The target was a RelE family toxin from a type II toxin-antitoxin system of Enterobacteriaceae.

Target sequence: MTYTVKFRDDALKEWLRLDKTIQQQFAKKLKKCSENPHIASAKLRGLKDCYKIKLRASGFRLVYQVIDDGNDSNLLIVFYVQIMPD

Starting antibody Fv, numbered sequentially along each chain: VH: QVQLQESGPGLVAPSQSLSITCTVSGFSIDDAIMNWVRQPPGKGLEWLGMILLDIIKFYNSALKSRLSISKDNSKSQVFLKMNSLHTDDTARYYCARENHNGLGYWGQGTTLTVSS VL: DIVLTQSPASLSASVGETVTITCRASGNVRNLLAWYQQKQGKSPQLLVYYASKLADGVPSRFSGSGSGTQYSLKINSLQPDDFGSYYCQHSMSIPPTFGGGTKLEIK

The predicted pose of the binder on its target:
Amino acid sequence: MTYTVKFRDDALKEWLRLDKTIQQQFAKKLKKCSENPHIASAKLRGLKDCYKIKLRASGFRLVYQVIDDGNDSNLLIVFYVQIMPD
Amino acid sequence: QVQLQESGPGLVAPSQSLSITCTVSGFSIDDAIMNWVRQPPGKGLEWLGMILLDIIKFYNSALKSRLSISKDNSKSQVFLKMNSLHTDDTARYYCARENHNGLGYWGQGTTLTVSS
Amino acid sequence: DIVLTQSPASLSASVGETVTITCRASGNVRNLLAWYQQKQGKSPQLLVYYASKLADGVPSRFSGSGSGTQYSLKINSLQPDDFGSYYCQHSMSIPPTFGGGTKLEIK
Repeated sequence: MTYTVKFRDDALKEWLRLDKTIQQQFAKKLKKCSENPHIASAKLRGLKDCYKIKLRASGFRLVYQVIDDGNDSNLLIVFYVQIMPD
Repeated sequence: QVQLQESGPGLVAPSQSLSITCTVSGFSIDDAIMNWVRQPPGKGLEWLGMILLDIIKFYNSALKSRLSISKDNSKSQVFLKMNSLHTDDTARYYCARENHNGLGYWGQGTTLTVSS
Repeated sequence: DIVLTQSPASLSASVGETVTITCRASGNVRNLLAWYQQKQGKSPQLLVYYASKLADGVPSRFSGSGSGTQYSLKINSLQPDDFGSYYCQHSMSIPPTFGGGTKLEIK
């Protein structure tokens, strides 16, 4: 089952500020997550069905929320994009 | 050598649908950021949309309800589909690969005329 | 949508002159600004990206500058091949709009 990737407006603005190479790296991980988004090791505490993606070499992070609708409306919503590496 | 080539129907009647194909060589479109841009005769450039992988797509909001972008990685092709054509859709249609923060590689474009 | 206003809309100049084309954005585009050259009947060609970085193969007589909402393309020592139309484009938001263009003609 594949989830549709969407961006919240504030996260989209930060996404567009990323170097395109960083966007391409995140997109590869997002594609994999869209096929199986409930990754226990990446789950954030205190937020409902939220997960992180970290680019190890560059240190950028992204957070998405999974929305299970049970229909063809299953979503993976990107709501945080870190534009400066740690 | 990087090459992009657009192909389309040339002439289409109003209210019909458009499908334009961008065929690429010299790079993989797998993770490339591919854009569509059009230019009406004698006028400026208008961005239509983009695709990154098969999961990240953005469209010009003025045209969003009529546009669809897809690709076939095995054929090195990117597709632009547009429904409900108007005479105002008459333009030269370009595909382009985004490089850094600019459109670094462009096709030659293909002309679409929407006329009865 | 962010609107890009180019000035001048048209410009006549002689070979060897230096010209400057400006692009004003209706909102801060944070140097996510590109310049393109388009010769009559041809595809656009990327000249400058990220406000000031030259694309591969672009002669050093082209330079971009600016920040925030104000950007410029400067062409030193015009060559015959430099005549045509010039467009700016931002990539700060969706849609990444183009400026209206500047036509550079031989005097």

All structures and binding effects here came from computation and have not been tested experimentally.

## Round 1: light 30 and 32

The first changes were light R30E and L32Y. Both old side chains lay against target Arg17, with light Arg30 bringing like charges close together. The variant was predicted to be a much stronger binder than the starting design and became the current lead.

Light Glu30 formed a salt bridge with Arg17, while light Tyr32 packed against that residue and hydrogen-bonded to its backbone. Turning repulsion into attraction and adding a hydroxyl both made chemical sense, though their contributions could not be separated.

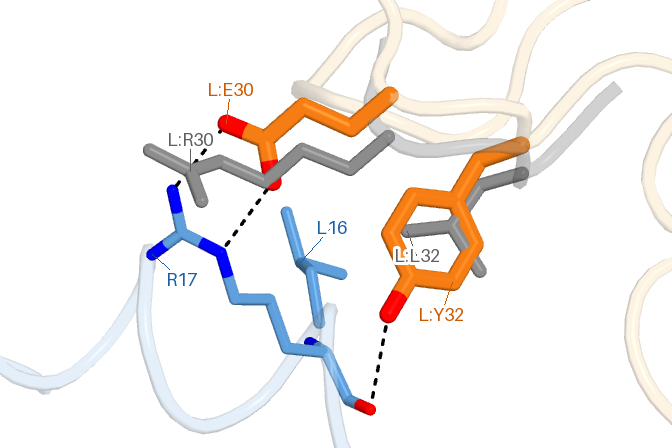
Light R30E and L32Y beside target Leu16 and Arg17, with old side chains gray, new ones orange and target residues blue. These views use one predicted model apiece and draw its polar contacts as dashes; the discussion ignores those that don't recur across predictions.

## Round 2: heavy 32, light 30 and 91

Heavy A32V came with light E30D and S91Y. Heavy Ala32 had grazed target Gln24, light Ser91 had grazed target Leu16, and light Glu30 had paired with target Arg17. Basically, the set pushed predicted binding far downward and was dropped.

No reliable bound structure emerged. The shorter aspartate may have reached Arg17 poorly, or the larger valine and tyrosine may have crowded their loops.

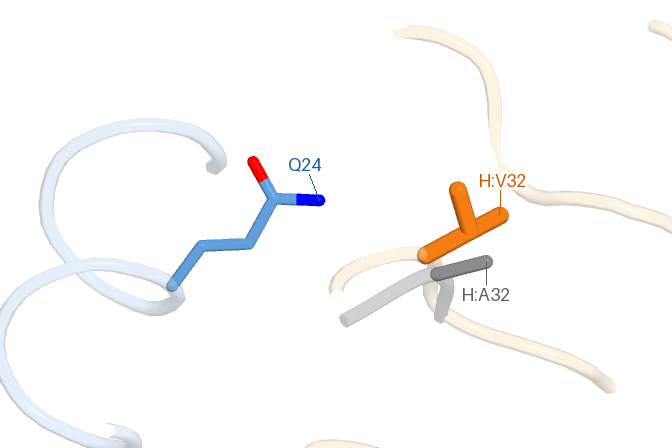
Heavy A32V near target Gln24, with the variant laid onto the earlier design's pose.

## Round 3: heavy 31 and 52, light 94

Next were heavy D31S and L52V with light I94T. Heavy Asp31 had made a salt bridge with target Lys28 and a backbone hydrogen bond to target Gln24. Heavy Leu52 had rested on target Gln23, Gln24 and Ala27, and light Ile94 on target Leu16. According to the model, the changes sharply decreased binding, so the current lead stood.

The antibody could not be placed with confidence. Losing a charge and nonpolar surface together was a plausible cause.

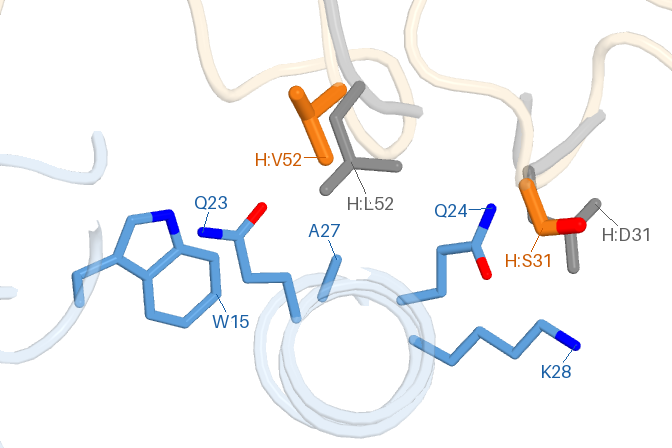
Heavy L52V and D31S, laid onto the earlier pose, with target Trp15, Gln23, Gln24, Ala27 and Lys28.

## Round 4: heavy 101 and light 93

Heavy N101E and light S93I replaced residues that only brushed target Lys20 and Leu16, respectively. With these changes, recognition of the target was expected to deteriorate, and neither was kept.

Both new side chains stayed peripheral, and heavy Glu101 made no salt bridge with Lys20. Meanwhile, heavy Glu98 stopped packing on Lys20 and light Tyr32 lost its hydrogen bond, suggesting that better-placed neighbors had been disturbed.

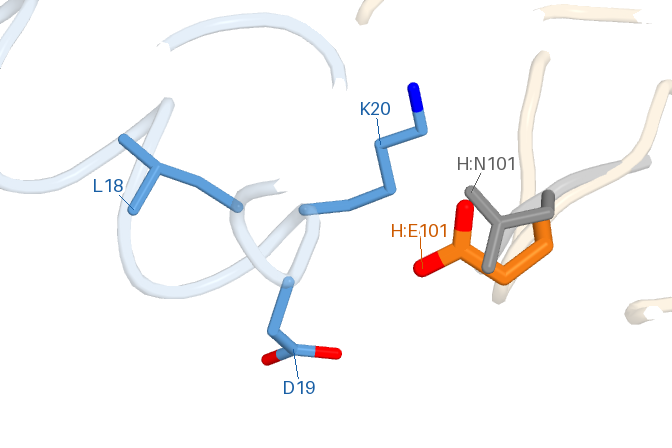
Heavy N101E near target Leu18, Asp19 and Lys20.

## Round 5: heavy 33

Heavy I33L was tried alone, at a position where isoleucine had packed against target Lys20 and Gln24. As a variant of the current lead, it was a weaker predicted binder and was discarded.

Leucine touched the same residues, and heavy Asp54 even gained packing on target Lys31. The contacts did not explain the loss.

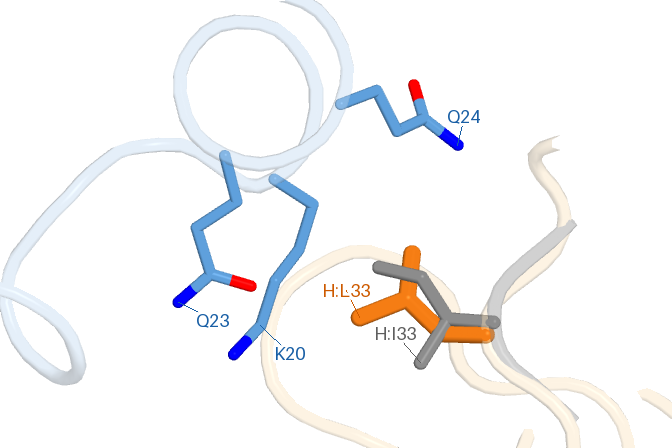
Heavy I33L with target Lys20, Gln23 and Gln24.

## Round 6: heavy 33

Heavy I33F replaced the same isoleucine, still lying against target Lys20 and Gln24. This pushed computed binding upward, and the variant became the current lead.

Phenylalanine kept those contacts and reached target Gln23. Heavy Leu52 gave up packing on both glutamines, while light Ile94 gained target Leu12. The broad ring probably covered the carbon stretches of these long polar side chains better than isoleucine or leucine had.

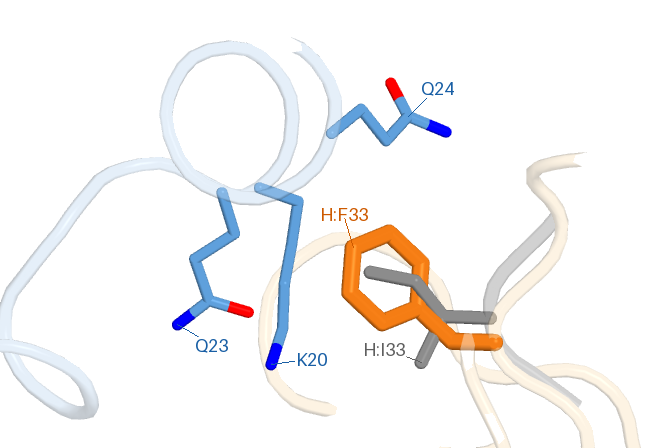
Heavy I33F with target Lys20, Gln23 and Gln24.

## Round 7: light 30, 32 and 93

This round combined light E30G, Y32W and S93T. Light Glu30 and Tyr32 had held target Arg17 through the salt bridge, packing and the backbone hydrogen bond, while light Ser93 had skimmed target Leu16. The model indicated a large decrease in binding, and the set was rejected.

Glycine made no lasting contact, tryptophan hardly reached Arg17, and threonine remained marginal. Light Ile94 also lost target Leu12. Letting go of Arg17 was the likeliest cause, and a bigger ring did not compensate.

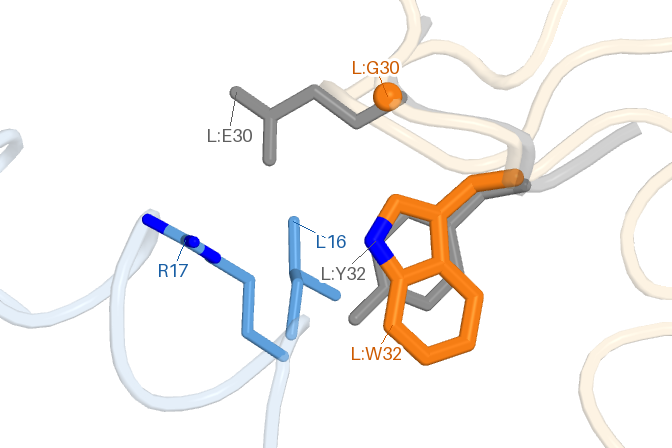
Light Y32W and E30G beside target Leu16 and Arg17.

## Round 8: heavy 33 and 58, light 93

Heavy F33R and F58N were joined by light S93P. Heavy Phe33 had covered target Lys20, Gln23 and Gln24, heavy Phe58 had met target Phe7, Leu12 and Trp15, and light Ser93 had been marginal. Recognition was predicted to deteriorate severely, leaving the current lead in place.

There was no dependable pose to inspect. Arginine could have repelled Lys20, asparagine was a poor match for a hydrophobic patch, and proline may have distorted its loop.

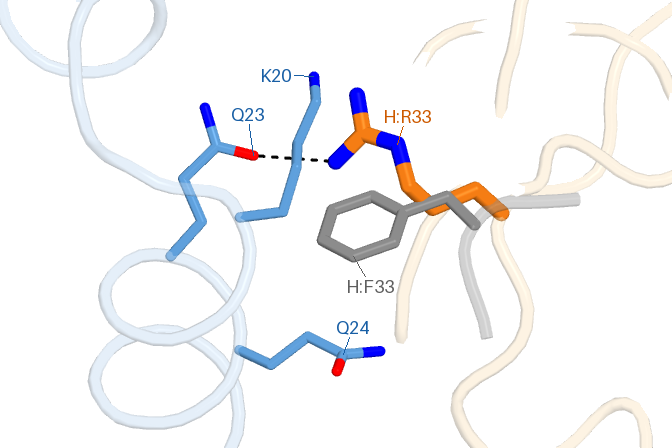
Heavy F33R with target Lys20, Gln23 and Gln24.

## Round 9: heavy 33 and light 32

Heavy F33Y added a hydroxyl to the ring over target Lys20, Gln23 and Gln24, while light Y32V replaced the tyrosine on target Arg17. The variant was modeled as a far weaker binder and was not kept.

Heavy Tyr33 gained a hydrogen bond to Gln23 but stopped packing on Gln24. Light Val32 had no stable target contact, although light Met92 now leaned on Arg17. Losing the light tyrosine may have outweighed the new bond, but heavy F33Y was never tested alone.

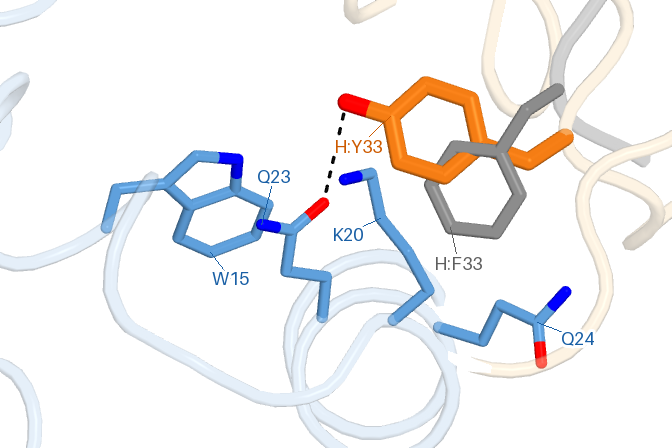
Heavy F33Y with target Trp15, Lys20, Gln23 and Gln24.

## Round 10: heavy 52 and 58, light 91

The changes were heavy L52I and F58N with light S91N. Heavy Leu52 had sat on target Ala27, heavy Phe58 on target Phe7, Leu12 and Trp15, and light Ser91 at the edge of target Leu16. Together they drove predicted binding steeply downward and were abandoned.

The complex could not be modeled confidently. Heavy F58N was shared with round 8, which cast suspicion on a polar residue there without isolating it.

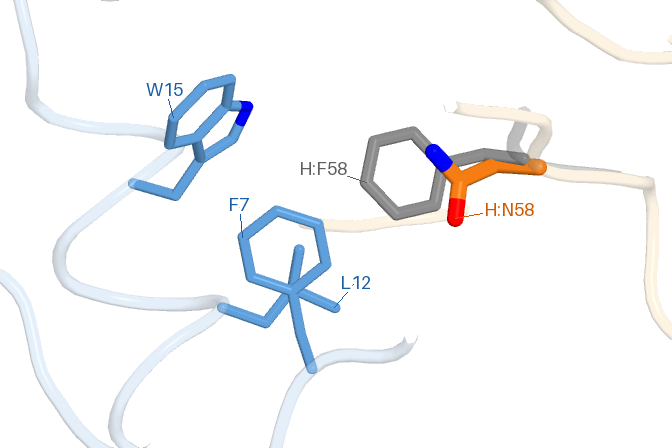
Heavy F58N, laid onto the earlier pose, with target Phe7, Leu12 and Trp15.

## Round 11: heavy 56

Heavy I56T altered a side chain nestled against target Phe7, Trp15 and Ala27. According to the model, it greatly decreased binding, and isoleucine stayed.

This change alone left no trustworthy pose. Threonine kept the branching but introduced a hydroxyl, which was probably costly to bury among nonpolar side chains.

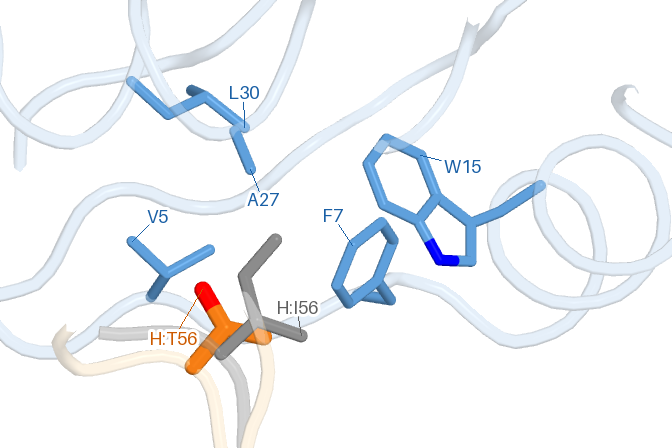
Heavy I56T, laid onto the earlier pose, with target Val5, Phe7, Trp15, Ala27 and Leu30.

## Round 12: heavy 33 and light 92

Heavy F33Q was paired with light M92Y. The phenylalanine had spanned target Lys20, Gln23 and Gln24, and the methionine had lightly touched target Leu16 and Arg17. Recognition was expected to worsen greatly, so the pair was dropped.

The binding arrangement was uncertain. Flexible, polar glutamine probably could not replace the flat ring, though the added tyrosine may also have interfered.

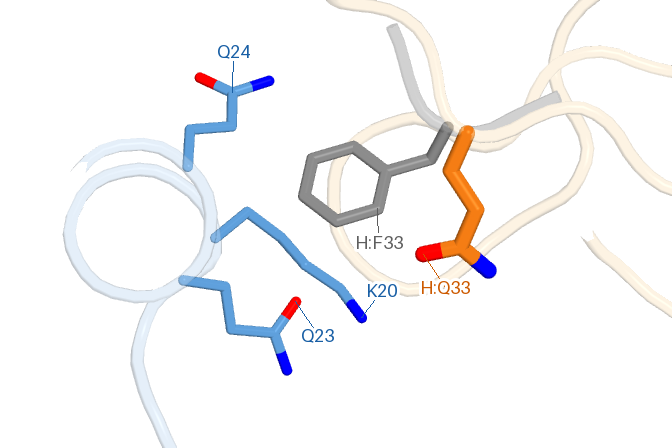
Heavy F33Q with target Lys20, Gln23 and Gln24.

## Round 13: heavy 55, 57 and 58

Heavy I55V, K57I and F58L came together. Heavy Ile55 had packed on target Val5, Leu30 and Lys31, and heavy Phe58 on target Phe7, Leu12 and Trp15. Heavy Lys57 had made no consistent contact. The variant was a stronger predicted binder and became the current lead.

Heavy Val55 kept the old contacts and added target Ala27, heavy Leu58 retained only Leu12, and heavy Ile57 stayed off the target. Heavy Asp31 lost packing on target Lys28 but kept its salt bridge. The contacts did not clearly explain the gain. Smaller hydrophobic residues may have seated the loop better, or removing a positive charge may have helped near this lysine-rich surface.

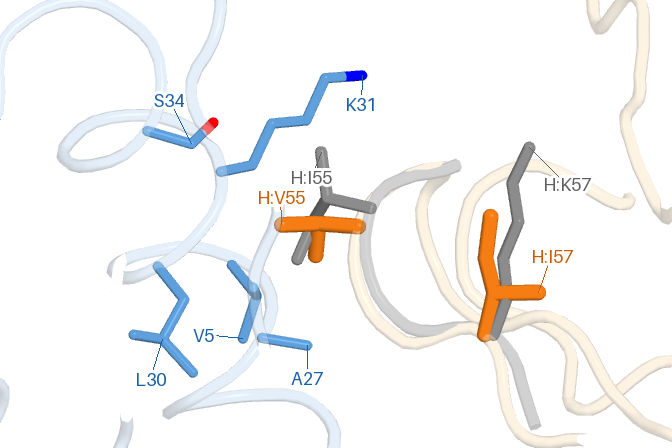
Heavy I55V and K57I with target Val5, Ala27, Leu30, Lys31 and Ser34.

## Round 14: light 92

Light M92I replaced the methionine that skirted target Leu16 and Arg17. Basically, it moved predicted binding nowhere and was not adopted.

Isoleucine did pack on Arg17, but that seemingly added little where light Glu30 and Tyr32 were already engaged.

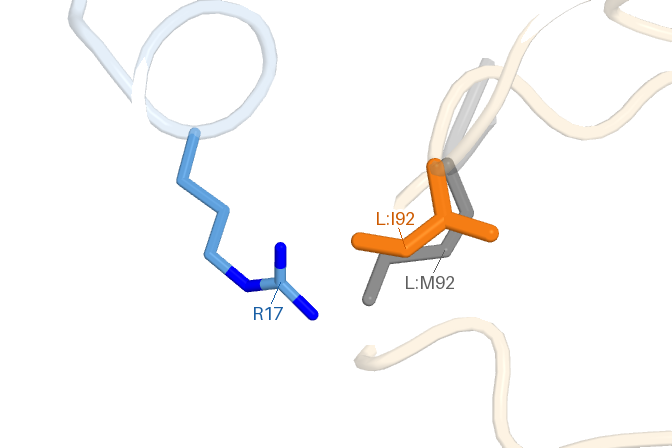
Light M92I beside target Arg17.

## Round 15: heavy 56 and 104, light 55

Heavy I56V came with heavy G104A and light A55G. Only the isoleucine had been in steady contact, with target Phe7 and Trp15. The model left binding essentially unaffected, and the current lead remained.

Valine kept both aromatic contacts, the other new residues stayed clear of the target, and heavy Leu52 regained target Gln23. Since valine and threonine are similar in size, this suggested that polarity had been the problem in round 11.

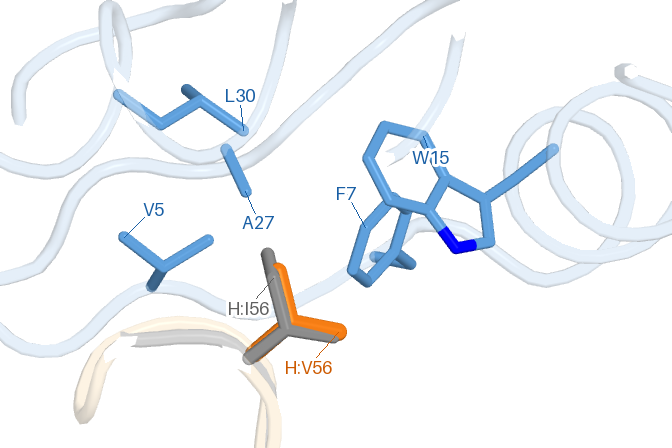
Heavy I56V with target Val5, Phe7, Trp15, Ala27 and Leu30.

## Round 16: heavy 100 and light 93

Heavy H100N and light S93A changed residues on the fringes of target Lys20 and Leu16, respectively. Recognition was predicted to continue about unaltered, and neither was retained.

The replacements were just as peripheral, so there was probably little to gain or lose.

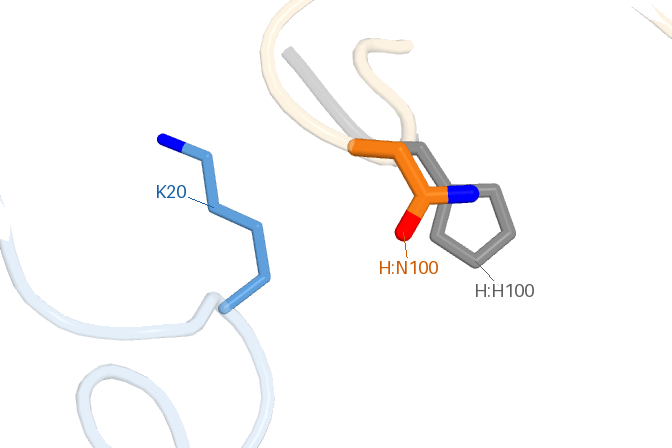
Heavy H100N near target Lys20.

## The overall best

The best design came from round 13 and carried light R30E and L32Y with heavy I33F, I55V, K57I and F58L. It had a confidently modeled interface and was predicted to bind far better than the start.

Final sequence: VH: QVQLQESGPGLVAPSQSLSITCTVSGFSIDDAFMNWVRQPPGKGLEWLGMILLDVIILYNSALKSRLSISKDNSKSQVFLKMNSLHTDDTARYYCARENHNGLGYWGQGTTLTVSS VL: DIVLTQSPASLSASVGETVTITCRASGNVENYLAWYQQKQGKSPQLLVYYASKLADGVPSRFSGSGSGTQYSLKINSLQPDDFGSYYCQHSMSIPPTFGGGTKLEIK

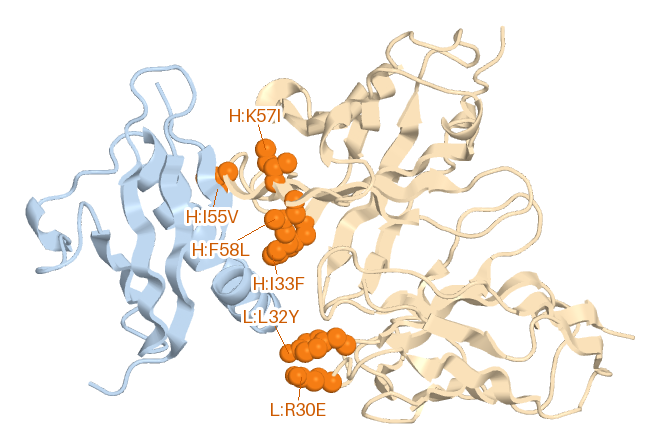
The final complex, with the target pale blue, the binder pale orange and side chains that differ from the start as orange spheres.

The predictions favored acidic partners for the target's basic residues: light Glu30 for Arg17, heavy Glu98 for Lys20, heavy Asp31 for Lys28 and heavy Asp54 for Lys31. They also favored tyrosine at light 32 against target Arg17, although its hydrogen bond was not seen in the final model, and phenylalanine at heavy 33 across target Lys20, Gln23 and Gln24.

The rest of the modeled interface called for medium-sized nonpolar side chains. Heavy Leu52, Leu53 and Val55 gathered around target Ala27, with the valine extending to target Val5 and Leu30. Isoleucine or valine at heavy 56 suited target Phe7 and Trp15, while heavy Leu58 and light Ile94 covered target Leu12, the latter also reaching Leu16.

The clearest thing to avoid was a polar side chain at heavy 56, and leucine at heavy 33 was also disfavored. Evidence from combined changes further argued against polar residues at heavy 33 or 58, a positive charge facing target Arg17, and giving up the light-chain glutamate and tyrosine beside it. Changes confined to the fringe brought no predicted gain.